The target is a sensor histidine kinase from Streptomyces, or possibly one domain of it.

Target sequence: MSVGVSLPPDPLPPGVDLAAYRVVQEALTNTIKHARGAEASVAIGYTDDCLEIEVRDTGGAKDSPPVESNGRGHMGLRERLAVYKGELTAGPTNAGGYQVTARIPRSTV

Starting minibinder: MELEMRIRIGEDGEVEIEATFKRDDGRYFHRVVRFKIDDEDLDEFVEEIVDFLFRIFRRFAREQ

Co-folded model of the target and the binder:
Amino acid sequence: MSVGVSLPPDPLPPGVDLAAYRVVQEALTNTIKHARGAEASVAIGYTDDCLEIEVRDTGGAKDSPPVESNGRGHMGLRERLAVYKGELTAGPTNAGGYQVTARIPRSTV
Amino acid sequence: MELEMRIRIGEDGEVEIEATFKRDDGRYFHRVVRFKIDDEDLDEFVEEIVDFLFRIFRRFAREQ
Repeated sequence: MSVGVSLPPDPLPPGVDLAAYRVVQEALTNTIKHARGAEASVAIGYTDDCLEIEVRDTGGAKDSPPVESNGRGHMGLRERLAVYKGELTAGPTNAGGYQVTARIPRSTV
Repeated sequence: MELEMRIRIGEDGEVEIEATFKRDDGRYFHRVVRFKIDDEDLDEFVEEIVDFLFRIFRRFAREQ
């Protein structure tokens, strides 16, 4: 007779962990640099097979330098995420803020 | 499982960070940190914040 012990979930694969780190790093840099006087939030969580990252702020986006949804700082992130079939969405919100969202599948080959 | 960090950014460079992580066993981690950012040090401060956030996140993933 044996009592099954559930193993804890594995940590993120190192490549995915690094990609998530870079997404948050770049998004926060832009937020702190350009959204003075605002509030920002970072949320990281899992859905079924997907790591979801959201970085959002509430203001300053109108006065920020225009960071196109495909700004040059995001090009490297998109390439990095594409290796893992991830997606990056970035743009202004209806409330005058800015939002960066990344979704990275956890599944491996 | 859920990790959330809220950041309030003052116009004079004052930053308040509130991190909340709730464990499945009913315990939670909650911390508020306050500091001031100069433009010269912004990249370094962001790096420290992201390192802090991911240290907690990696710990949670490992302990799940």

All structures and binding outcomes here were computed rather than measured.

The first design carried E11L, E47A and Q64N, and its predicted complex was about as stable as that of the starting binder, which remained the reference. The binder's Leu11 packed against the target's Arg36 and Gly37, which Glu11 had only grazed. Position 47 stayed marginal, and position 64 made no lasting contact.

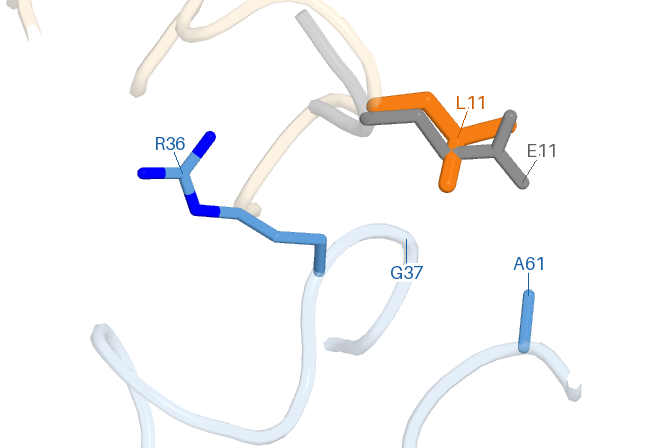
E11L near the target's Arg36 and Gly37, with the old side chain in gray, the new one in orange and target residues in blue. Throughout, dashed lines are the polar contacts of just the one model drawn; the text follows the consensus of the predictions, so the two can differ.

D39G, V50Y and R58K together were predicted to destabilize the complex. The binder lost its salt bridges to the target's Arg36 and Asp17. Its Val50 had rested on the target helix at Tyr21, Val24 and Gln25, whereas the larger tyrosine reached toward Ala20 and hydrogen-bonded to Asp17. The binder shifted, and its Asp51 and Phe54 let go of the target's Tyr21.

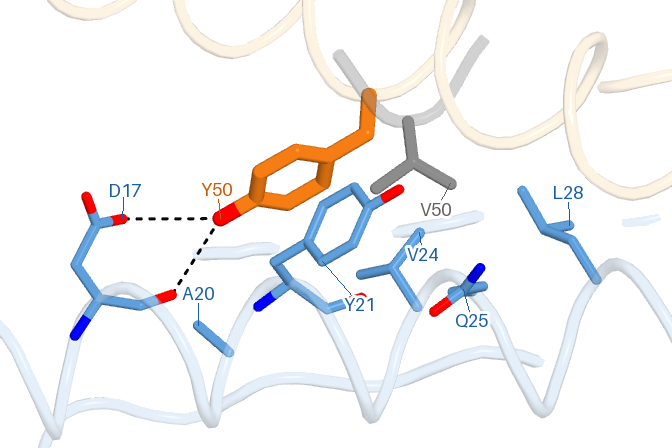
V50Y with the target's Asp17, Ala20, Tyr21, Val24 and Gln25.

Predicted stability hardly moved with I9F, D39E and F57W. The binder's Phe9 still packed on the target's Ile32 but lost Arg36 and a backbone hydrogen bond to Gly37. Its Glu39 preserved the salt bridge to Arg36, while its Trp57 traded the target's Leu12 for Gly45, Tyr46 and Leu51.

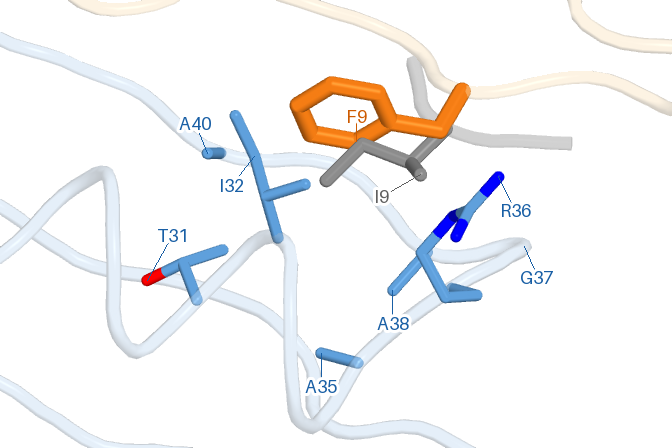
I9F beside the target's Ile32, Arg36, Gly37 and Ala38.

A design with I7L, E47N and R58H was predicted to leave stability much as it was. On the binder's first strand, Leu7 matched the similarly sized isoleucine, packing on the target's Leu28 and Ala40. In its helix, Asn47 gained a hydrogen bond to the target's Gln25, and His58 replaced the salt bridge to Asp17 with a hydrogen bond.

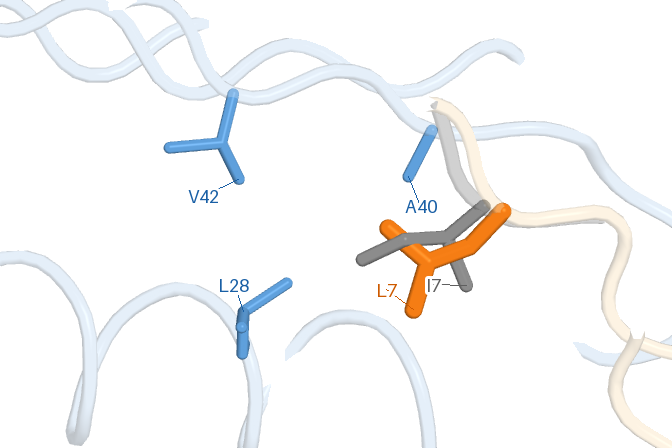
I7L among the target's Leu28, Ala40 and Val42.

M1P, I9L and V50T made little difference to the modelled stability. The binder's Pro1 stayed peripheral, and its Leu9 kept the backbone hydrogen bonds and the packing on the target's Ile32, though not on Arg36. Threonine, shaped much like valine, reproduced the packing at position 50.

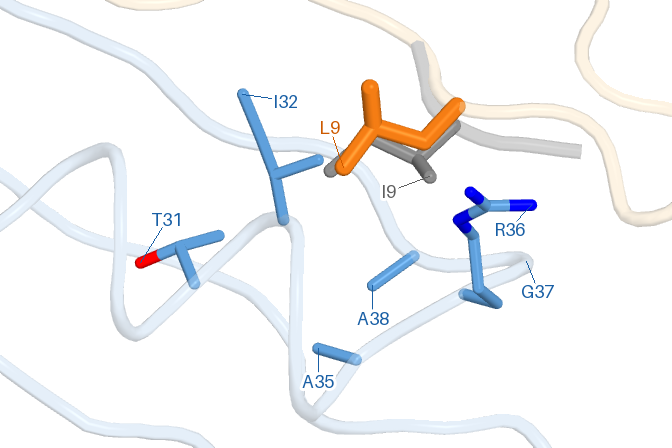
I9L with the target's Ile32, Arg36, Gly37 and Ala38.

Combining I7R, V46S and V50M was predicted to destabilize the complex severely. No reliable binding arrangement emerged, so there were no new contacts to read. A charge facing the target's Leu28 may have been costly, as may shrinking the binder's Val46, which had packed on the target's Gln25 and Thr29.

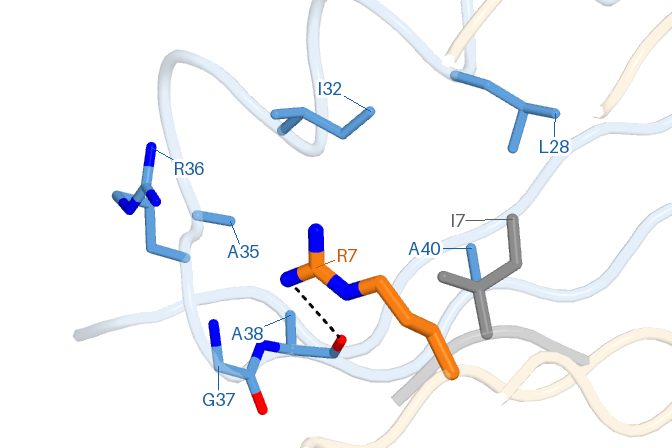
I7R near the target's Leu28 and Ala40.

With L3A, R6L and D43N, the prediction was essentially unchanged. The binder's position 3 held the target's Ile44 through a backbone hydrogen bond, which alanine made just as leucine had. Its Leu6 added packing on the target's Ser41, while position 43 still only brushed Thr29.

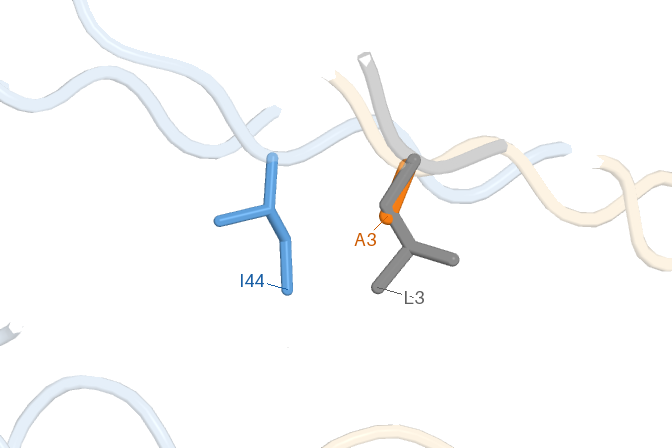
L3A opposite the target's Ile44.

V50Y, R58H and Q64I were predicted to destabilize the complex. The binder's Tyr50 lacked valine's contact with the target's Gln25, its His58 did not hold Asp17, and its Ile64 merely skimmed Pro8 and Pro9. As in the earlier Tyr50 design, the binder's Asp51 lost its hydrogen bond to the target's Tyr21, suggesting that a large ring fitted poorly between the helices.

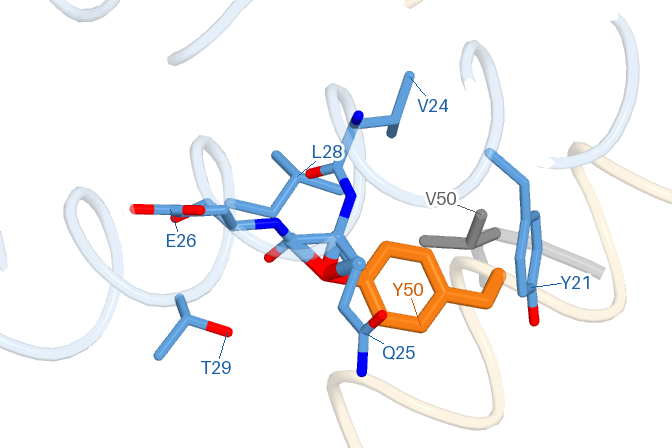
V50Y against the target's Tyr21, Val24 and Gln25.

M1V, I37Y and L53F were predicted to stabilize the complex, and this design became the reference. In a binder loop, Tyr37 packed on the target's Ile32, which isoleucine had scarcely reached. In the binder's helix, Phe53 covered the target strand at Val42, Ala43 and Ile44, adding Ala43 to leucine's contacts. Val1 stayed at the fringe, so broader nonpolar packing by either ring, or both, was a plausible explanation.

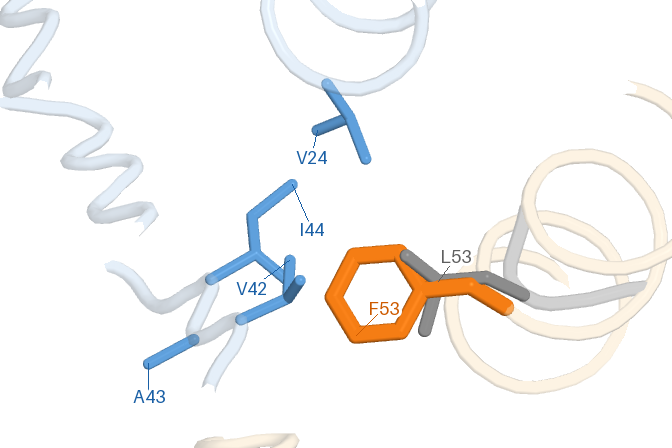
L53F with the target's Val24, Val42, Ala43 and Ile44.

Adding L42Q, V50T and D51E was predicted to stabilize the complex further, and these mutations were carried forward too. The binder's Gln42 kept the target's Ile32 but not Lys33, its Thr50 packed as valine had, and its Glu51 retained the hydrogen bond to Tyr21. The binder's Val46 gained the target's Leu28 and Ile32 while its Ile7 lost Leu28. These small exchanges did not clearly explain the improvement.

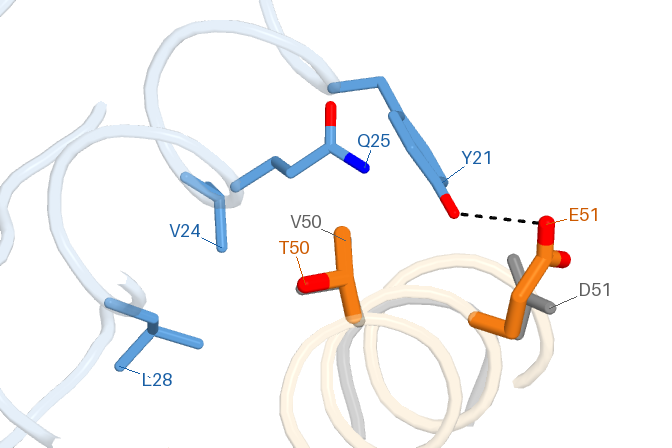
V50T and D51E along the target's Tyr21, Val24, Gln25 and Leu28.

Against this new reference, E2R, I7T and E51D were predicted to destabilize the complex. The binder's smaller, polar Thr7 kept its backbone hydrogen bond to the target's Ala40 but no longer packed there, and neighboring strand residues lost contacts too. Its Arg2 touched the target only lightly, and its Asp51 still hydrogen-bonded to Tyr21.

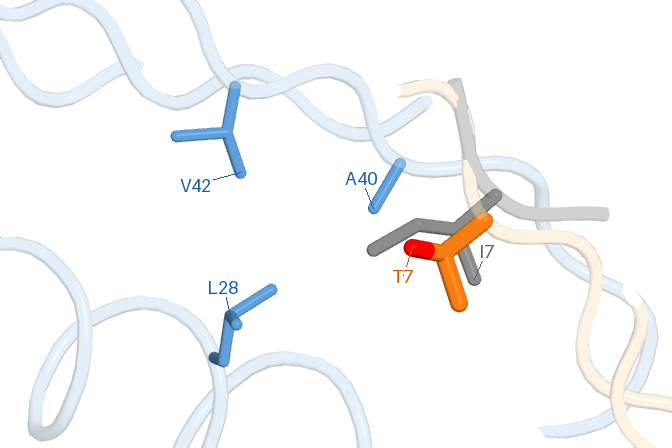
I7T facing the target's Leu28, Ala40 and Val42.

For E4K, R6K and T50I, the prediction was a destabilized complex. The binder's Lys4 lost glutamate's packing on the target's Ala43, and position 6 remained marginal. Its Ile50 touched the same residues as threonine, but its Gln42 and Val46 each lost a contact with the target helix, perhaps because of the added bulk nearby.

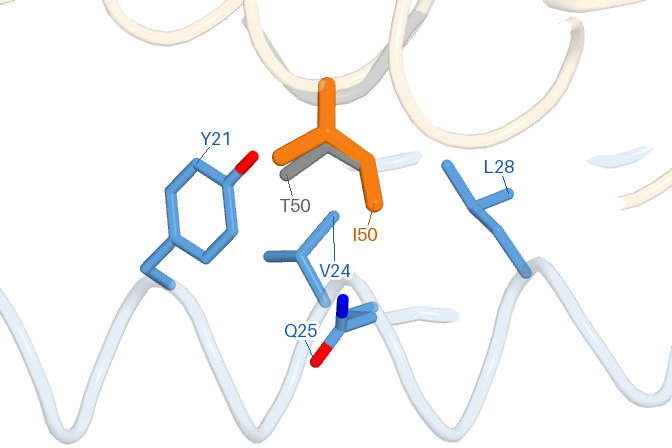
T50I against the target's Tyr21, Val24 and Gln25.

E2R, E51D and F57W had no clear effect on predicted stability. The binder's Arg2 and Asp51 behaved as before, and its Trp57 again left the target's Leu12 for Gly45 and Tyr46. Since E2R and E51D were tolerated here, I7T looked the likelier liability in their earlier combination.

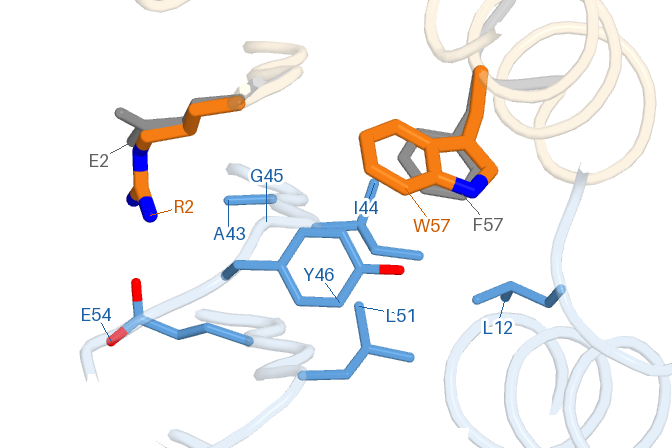
F57W and E2R around the target's Leu12, Ile44, Gly45, Tyr46 and Glu54.

The modelled complex was about equally stable after D39L, E47K and E63I. The binder gave up the salt bridge from Asp39 to the target's Arg36, along with the hydrogen bonds that its Glu47 had by now formed to Tyr21 and Gln25. Position 63 stayed off the interface. Those polar links appeared dispensable, possibly because water competes well for such groups.

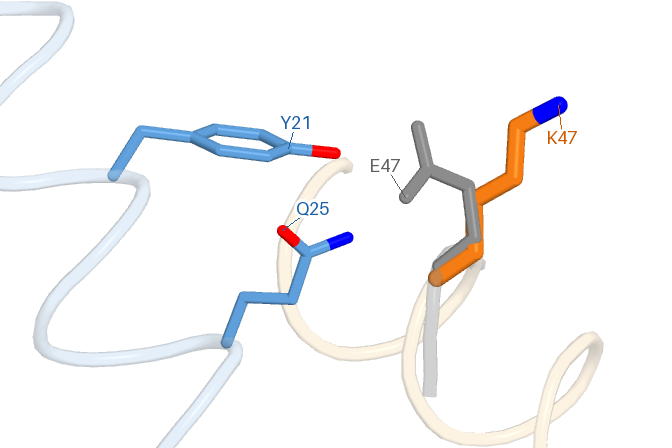
E47K near the target's Tyr21 and Gln25.

E4D, F45Y and F53I were predicted to destabilize the complex. All three binder positions lost packing: the shorter Asp4 on the target's Ala43, Tyr45 on Ile32, and Ile53 on the strand from Val42 to Ile44. The last fitted the idea that a broad ring suited that patch, although the mutation was not tested alone.

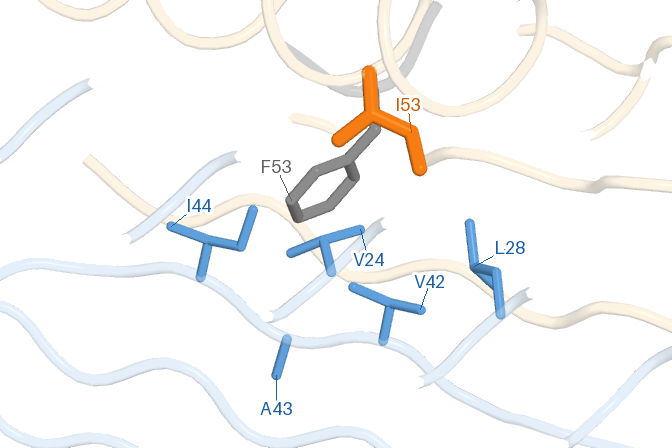
F53I among the target's Val24, Leu28, Val42, Ala43 and Ile44.

The combination of L3Y, I7W and D39E was predicted to destabilize the complex. Binder positions 3 and 39 kept their contacts, while Trp7 spread across the target's helix and strand and hydrogen-bonded to Thr31. However, the binder's Met5, Arg8 and Ile9 each lost packing, so the large ring may have unsettled its own strand.

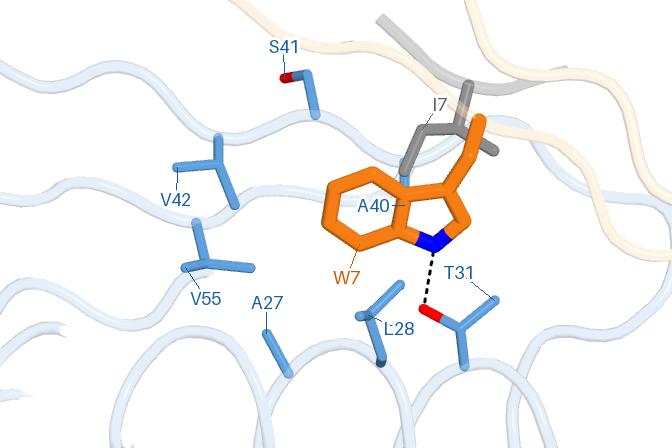
I7W with the target's Ala27, Leu28, Thr31, Ala40 and Val42.

Introducing I7F, E47L and F54M was predicted to destabilize the complex. The binder's Phe7 reached the target's Leu28 and Val42, and as with tryptophan, the binder's Met5 lost Val42, hinting at crowding. Its Leu47 could not make glutamate's hydrogen bonds, and its Met54 lacked phenylalanine's contact with the target's Val24.

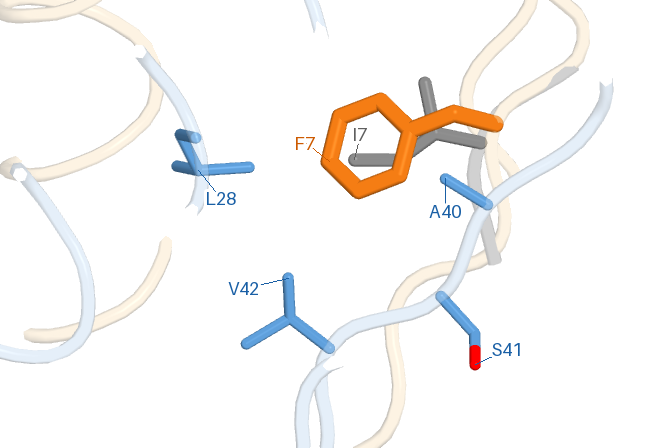
I7F between the target's Leu28, Ala40 and Val42.

E2R, I17V and A61Y were predicted to stabilize the complex greatly, and the design became the reference. The binder's Ala61 had made no lasting contact, but Tyr61 lay against the target's loop at Pro9, Asp10 and Pro11, and the binder's Phe54 and Phe57 also gained contacts with that loop. Aromatic rings pack well on proline, making A61Y the most plausible contributor, though it was not isolated. Val17 was off the interface, and Arg2 again made only glancing contact.

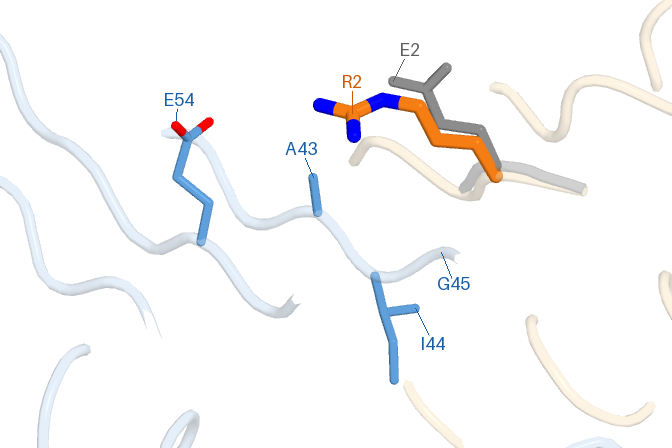
E2R beside the target's Ala43, Ile44, Gly45 and Glu54.

That design was the best overall, with a confidently modelled interface and a complex predicted to be far more stable than the starting one. It carried M1V, E2R, I17V, I37Y, L42Q, V50T, D51E, L53F and A61Y.

Final minibinder: VRLEMRIRIGEDGEVEVEATFKRDDGRYFHRVVRFKYDDEDQDEFVEEITEFFFRIFRRFYREQ

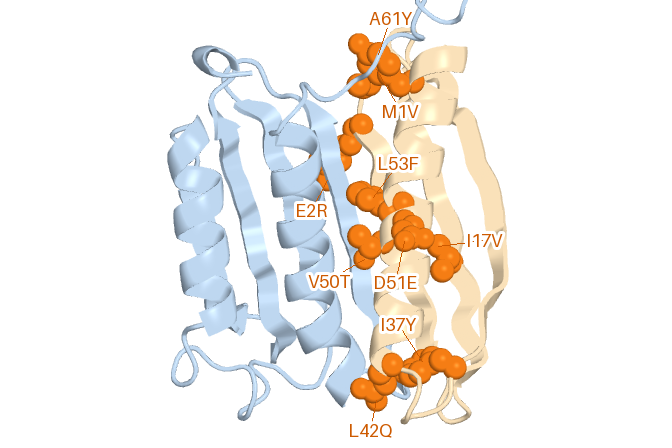
The final complex, with the target in pale blue, the binder in pale orange and side chains that differ from the start as orange spheres.

For this target, the predictions favored a binder strand whose positions 3, 5, 7 and 9 paired through the backbone with the target's Gly37 to Ile44, alongside a helix covering nonpolar surface. They favored isoleucine or leucine at binder position 7, and compact residues against the target helix: valine at 46 and threonine or valine at 50. Aromatic side chains appeared to suit binder positions 37 and 45 by the target's Ile32, positions 53, 54 and 57 over the patch formed by Leu12, Val24, Val42 and Ile44, and position 61 on the proline-rich loop.

The best design also kept salt bridges from its Asp39 and Arg58 to the target's Arg36 and Asp17, though each could be lost without a clear predicted cost. Although mutations always came in groups, the predictions argued against charged, small polar or aromatic residues at binder position 7, larger side chains at 50, and giving up the rings at 53 and 54.